# Side-chain preferences at a nanobody interface with YbeY

The site on endoribonuclease YbeY from Candidatus Azambacteria posed a problem of mixed chemistry. Aromatic and aliphatic side chains lay among acidic and basic ones, spread over strands, helices and loops. A binder had to cover the nonpolar groups without stranding the neighboring charges.

Target sequence: MKESVIVDVRNFTRRNAYVPAVKRAIAAALLLCGKKGMYEVSVAIVGNAQMRSLKQEWKGESTVTDVLSFPFSDFQEMKGARTQRVAESLGEIVICAPYAERQAKELGISVKDNMITLAAHGAIHLCGIDHEISEREYEKTLAIQKKVLQIVTKRVNI

Starting nanobody (VHH): QVQLQESGGGLVQAGGSLRLSCAASGRLFLIKLVGWFRQAPGKEREFVAAIRWGGSTTYDADSVKGRFAISRDNAKNTVYLQMNSLKPEDTAVYYCAASIGRRPSVKPEYFNYWGQGTQVTVSS

Residues were numbered sequentially along each chain, not by an antibody scheme. All structures and mutation effects were inferred by computation, and none was measured. Each trial mutated the best nanobody so far, called the reference, and was compared with it.

## CDR2 and CDR1 at the target's strands and helix

In trial 1, glycine 54 to aspartate with isoleucine 100 to phenylalanine was predicted to be a large setback. The variant had no reliable bound structure. In the reference, the backbone of binder Gly54 in CDR2 hydrogen-bonded to target Ser42, while binder Ile100 in CDR3 only grazed target Glu57 and Trp58. A carboxylate near target Asp8 and Glu40 may have been repelled, although the two mutations could not be judged separately.

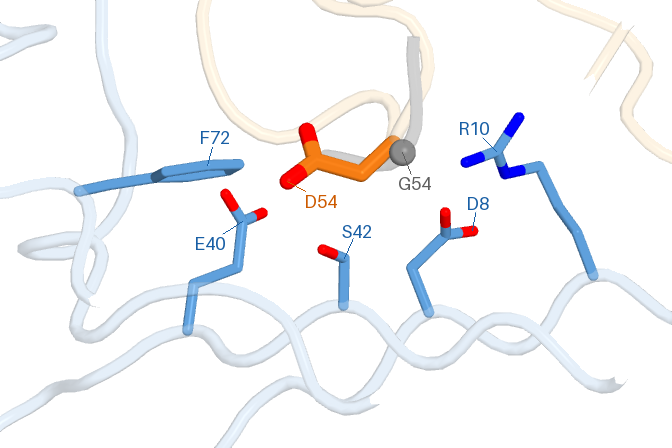
Glycine 54 to aspartate is overlaid on the reference pose near target Asp8, Glu40 and Ser42, with the old side chain gray, the new one orange and target residues blue. In every panel, a dashed line is a polar contact in that particular model; the discussion ignores those that don't recur across predictions.

For trial 2, phenylalanine 29 to asparagine, predicted affinity fell far below that of the reference. Binder Phe29 in CDR1 had rested against target Phe12 and the helical residues Gln50, Ser53 and Leu54. With asparagine, the nanobody could not be placed with confidence. A small polar amide probably could not replace the ring's nonpolar surface, which suggested that Phe29 was an anchor.

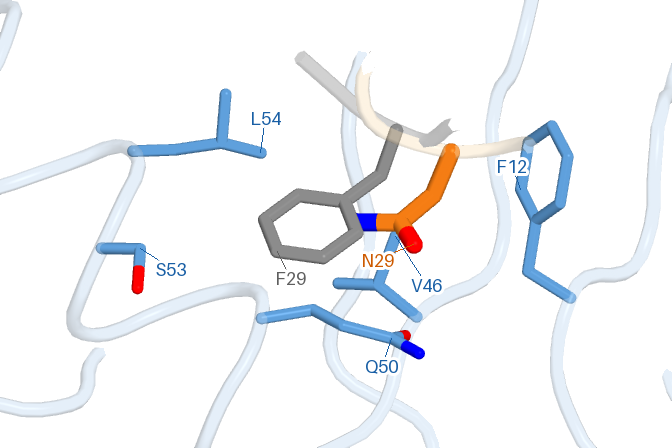
Phenylalanine 29 to asparagine is shown with target Phe12, Val46, Gln50, Ser53 and Leu54.

## The target surface around Phe75 and Met78

Under tyrosine 59 to threonine and arginine 103 to glutamate, in trial 3, predicted affinity went down. Binder Tyr59 in CDR2 had lain against target Met78 and Thr83, whereas threonine touched Phe75 instead. Binder Arg103 in CDR3 had formed a salt bridge with target Asp74, but glutamate merely brushed Ser73. Binder Phe47 also lost target Met78 and Ala81. A few new CDR2 contacts apparently did not offset the reduced packing, the charge reversal or both.

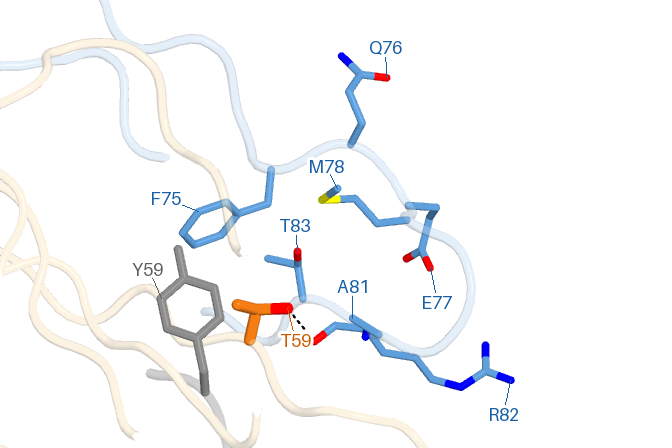
Tyrosine 59 to threonine is shown with target Phe75, Met78 and Thr83.

Trial 4, leucine 33 to valine with tyrosine 59 to aspartate, greatly weakened predicted binding. No dependable complex emerged. Binder Leu33 in CDR1 had contacted target Phe75, and binder Tyr59 had covered target Met78 and Thr83. Both replacements were smaller, and aspartate brought charge to a largely nonpolar contact, so either could have been responsible.

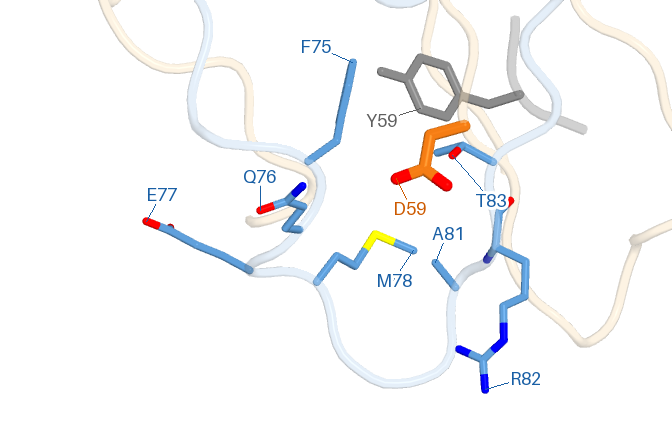
Tyrosine 59 to aspartate is shown with target Phe75, Glu77, Met78 and Thr83.

## CDR1 along the target helix

In trial 5, leucine 30 to glycine was likely a wash for predicted binding. Binder Leu30 had only skimmed target Leu54, and glycine made no consistent contact. Binder Phe29 gained target Val46 but lost Ser53, and the contacts from binder Arg27 to target Ser53 and binder Lys32 to target Trp58 disappeared. The leucine seemed dispensable, but the starting design remained the reference.

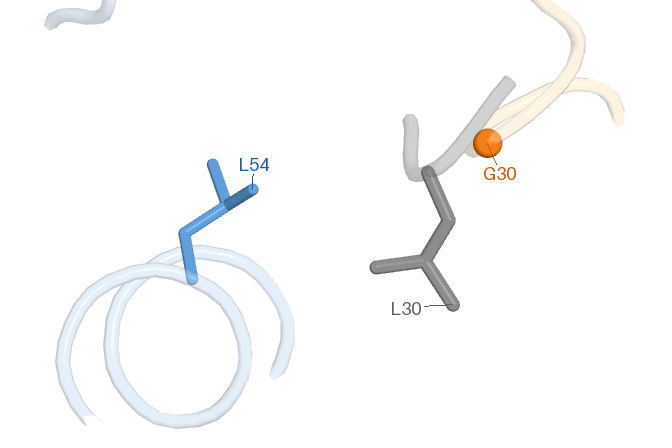
Leucine 30 to glycine is shown beside target Leu54.

For trial 6, phenylalanine 29 to lysine with threonine 57 to asparagine, computed affinity diminished sharply. The binding mode became uncertain. The mutations removed the binder ring that met target Phe12 and Leu54 and altered the CDR2 residue that lay against target Arg85. Losing Phe29 could have sufficed, given trial 2, so the effect of Asn57 remained unknown.

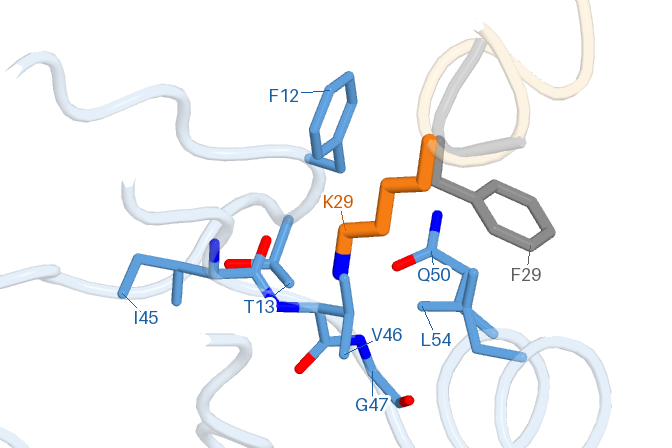
Phenylalanine 29 to lysine is overlaid on the reference pose near target Phe12, Val46, Gln50 and Leu54.

## The target's phenylalanines

Under proline 104 to tyrosine, in trial 7, predicted affinity went up. Binder Pro104 in CDR3 had touched target Phe75 and Met78. Tyrosine kept both, added Phe72 and formed backbone hydrogen bonds with Gln76 and Met78. Unlike proline, it had a backbone NH to donate, so the gain plausibly came from the main chain as well as the ring.

Target Glu77 also acquired a salt bridge from binder Arg52 and a hydrogen bond from binder Tyr59, while binder Arg52 lost target Phe75 and binder Val106 lost target Gly80. This variant became the reference.

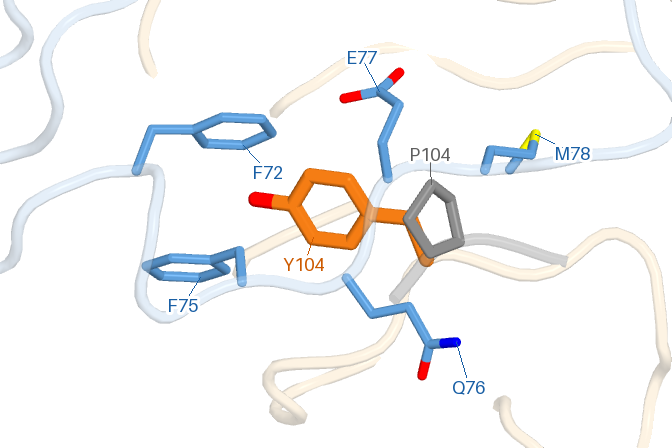
Proline 104 to tyrosine is shown with target Phe72, Phe75, Gln76, Glu77 and Met78.

Trial 8, phenylalanine 29 to tryptophan with arginine 52 to glycine, weakened modelled binding. Binder Trp29 occupied much the same patch as phenylalanine, touching target Phe12, Gln50 and Leu54 and hydrogen-bonding to Ser53. Glycine, however, gave up binder Arg52's packing against target Phe72, salt bridge with Glu77 and hydrogen bond to Ser89. Binder Tyr59 lost target Glu77 as well. Removal of the arginine was the likelier cause, though tryptophan was not tested alone.

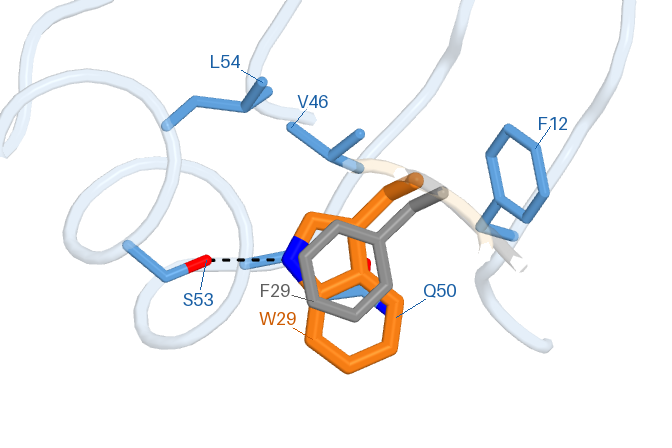
Phenylalanine 29 to tryptophan is shown with target Phe12, Gln50, Ser53 and Leu54.

## The CDR2 turn and the CDR3 loop

In trial 9, glycine 54 to isoleucine with serine 56 to arginine was predicted to be an improvement. Binder Gly54 had made only marginal contact in this reference. Isoleucine spread across target Asp8, Arg10, Phe12, Ser42 and Ala44, with a backbone hydrogen bond to Ser42. Binder Arg56 kept serine's backbone hydrogen bond to target Glu40, gave up the side-chain one, and added packing against Ile6 and a salt bridge with Asp8.

Binder Gly55, Arg72 and Asn74 lost their bonds to target Asp8, while binder Thr57 picked up target Glu40. Nonpolar bulk and positive charge together appeared to suit these strands, which implied that size alone had not been the difficulty with aspartate 54. Both mutations were carried forward with Tyr104.

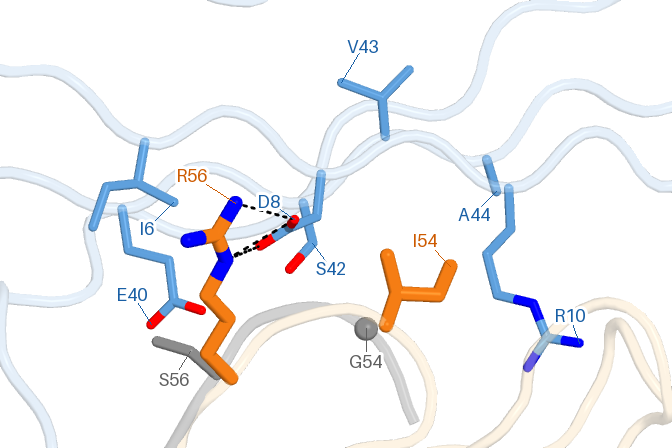
Glycine 54 to isoleucine and serine 56 to arginine are shown with target Ile6, Asp8, Arg10, Glu40, Ser42 and Ala44.

For trial 10, glycine 55 to lysine with tyrosine 104 to histidine, expected affinity dropped steeply. No credible pose was obtained. Binder Gly55 had sat just off target Asp8, Glu40 and Ser42, where a side chain might have crowded the turn despite a favorable charge. Histidine offered a smaller, more polar ring to target Phe72, Phe75 and Met78. Either mutation could have accounted for the loss.

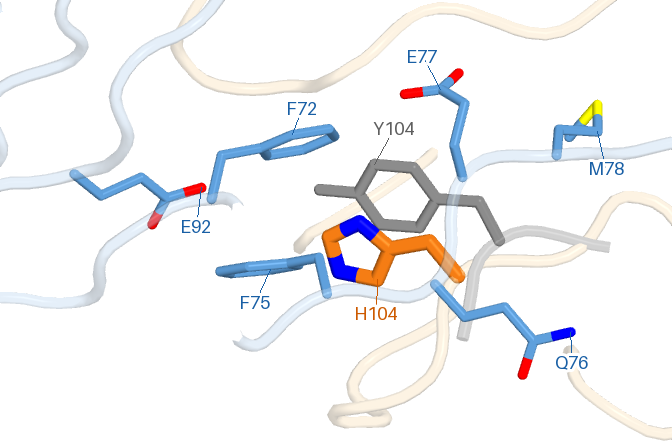
Tyrosine 104 to histidine is overlaid on the reference pose near target Phe72, Phe75, Gln76 and Met78.

## Contacts around target Trp58 and Ser53

Under arginine 102 to phenylalanine and arginine 103 to lysine, in trial 11, predicted affinity rose. Binder Arg102 in CDR3 had lain against target Trp58 and Phe75 and hydrogen-bonded to the Trp58 backbone. Phenylalanine gave up that bond but extended the packing to Phe70 and Asp74, keeping a backbone pairing with Gln76. Binder Lys103 touched target Gln76, as arginine had. A better match to the aromatic cluster was the plausible explanation, although the mutations were not separated. Both entered the reference.

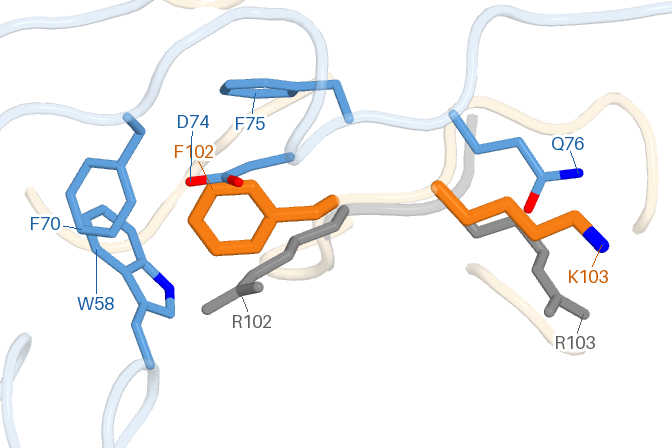
Arginine 102 to phenylalanine and arginine 103 to lysine are shown with target Trp58, Phe70, Asp74, Phe75 and Gln76.

Trial 12, arginine 27 to threonine, left predicted binding essentially as it was. Binder Arg27 in CDR1 had hydrogen-bonded to target Ser53, whereas threonine made no lasting contact, and binder Leu30 gained target Trp58. The hydrogen bond was probably worth little, as is common where water competes for polar groups. The reference kept Arg27.

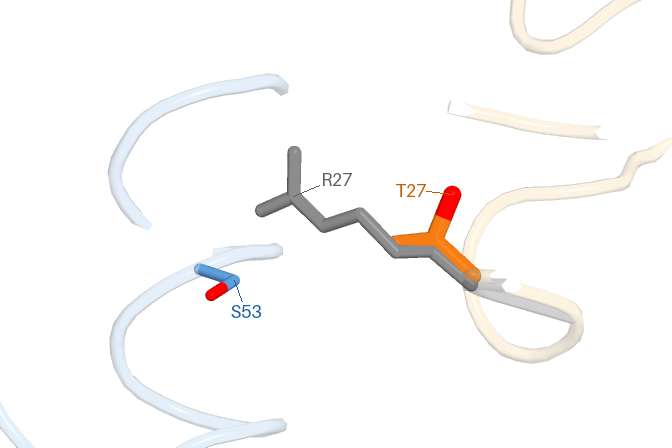
Arginine 27 to threonine is shown beside target Ser53.

## The CDR2 strand beside target Thr83 and Gln84

In trial 13, threonine 58 to aspartate was predicted to be a major setback. Binder Thr58 had paired backbone to backbone with target Gln84, whereas the backbone of aspartate bonded to Thr83. Binder Lys32, Phe47 and Arg52 lost contacts with target Trp58, Met78 and Glu77, respectively. Beta-branched threonine favors extended strands and aspartate does not, so a disturbed strand pairing may have unsettled the wider interface.

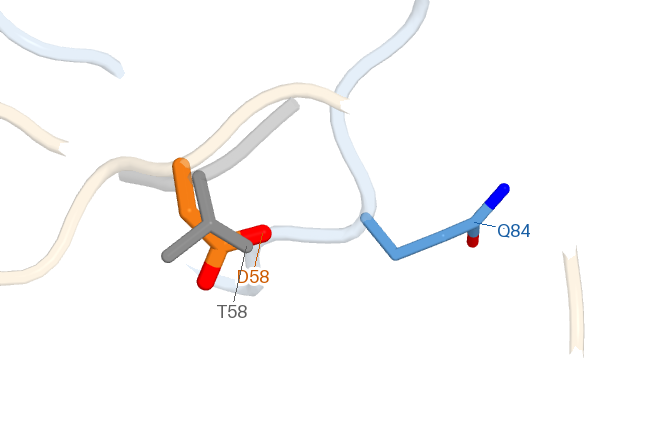
Threonine 58 to aspartate is shown beside target Gln84.

For trial 14, glycine 55 to arginine with tyrosine 59 to isoleucine, computed affinity was far below that of the reference. The complex could not be modelled reliably. Isoleucine lacked both the hydroxyl and the ring with which binder Tyr59 had engaged target Glu77, Met78 and Thr83. As in trial 10, a long basic residue replaced binder Gly55, but a second mutation again obscured its role.

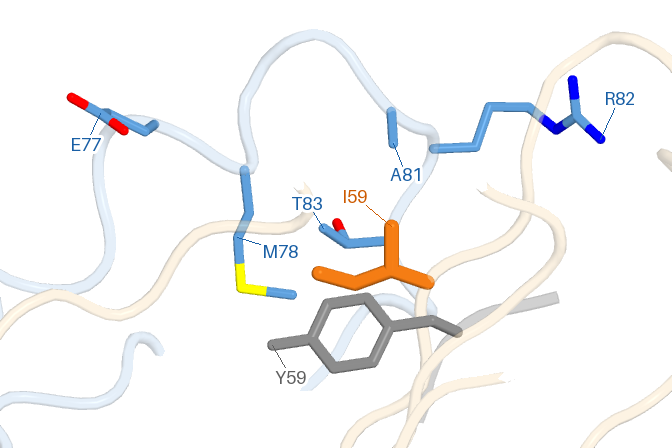
Tyrosine 59 to isoleucine is shown with target Glu77, Met78 and Thr83.

Under tyrosine 59 to methionine and phenylalanine 102 to glutamine, in trial 15, predicted affinity declined. Binder Met59 kept target Thr83 and reached Phe75, Ala81 and Arg82, but lost Glu77 and Met78. Binder Gln102 retained only target Trp58 from phenylalanine's contacts. Salt bridges from binder Arg52 to target Glu77 and binder Asp60 to target Arg82 also broke. Several new contacts with target Phe75 apparently did not compensate for removing the two rings.

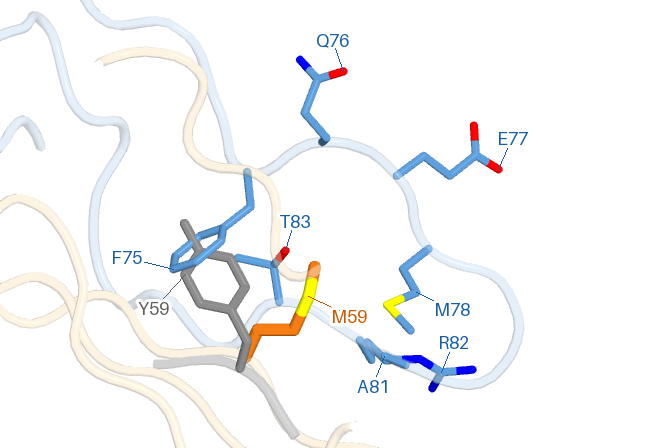
Tyrosine 59 to methionine is shown with target Phe75, Glu77, Met78, Ala81, Arg82 and Thr83.

## The interface as a whole

The best design came from trial 11 and carried Ile54, Arg56, Phe102, Lys103 and Tyr104. It was predicted to bind far better than the starting nanobody, and its interface was modelled with confidence.

Final sequence: QVQLQESGGGLVQAGGSLRLSCAASGRLFLIKLVGWFRQAPGKEREFVAAIRWIGRTTYDADSVKGRFAISRDNAKNTVYLQMNSLKPEDTAVYYCAASIGFKYSVKPEYFNYWGQGTQVTVSS

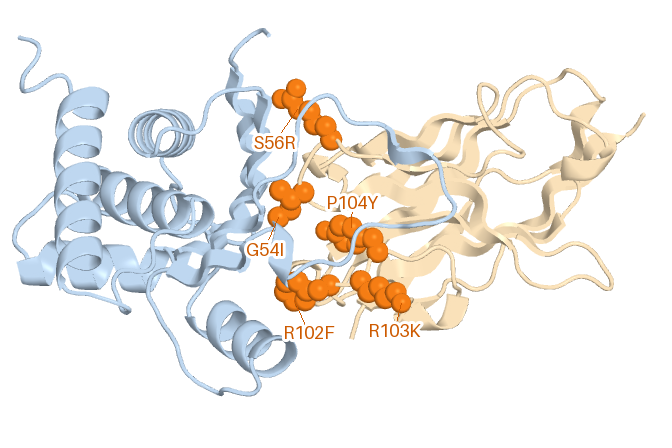
The final complex is shown with the target pale blue, the binder pale orange and the side chains that differ from the start as orange spheres.

The predictions favored aromatic binder residues on the target's nonpolar patches: Phe29 against Phe12 and Leu54, Phe102 against Trp58, Phe70 and Phe75, and Tyr104 against Phe72, Phe75 and Met78. In CDR2, they favored nonpolar Ile54 on the target strands together with Arg56 at target Asp8, Arg52 and Tyr59 around target Glu77, and Thr58 paired with the target Gln84 backbone. Binder positions 27 and 30 tolerated smaller residues.

The clearest mutations to avoid, each tested alone, were asparagine at binder position 29 and aspartate at 58. Acidic residues at 54 or 103, basic residues at 55, removal of Arg52, any tested replacement of Tyr59, and polar substitutes at 102 or 104 also accompanied weaker predicted binding, though only in paired mutations.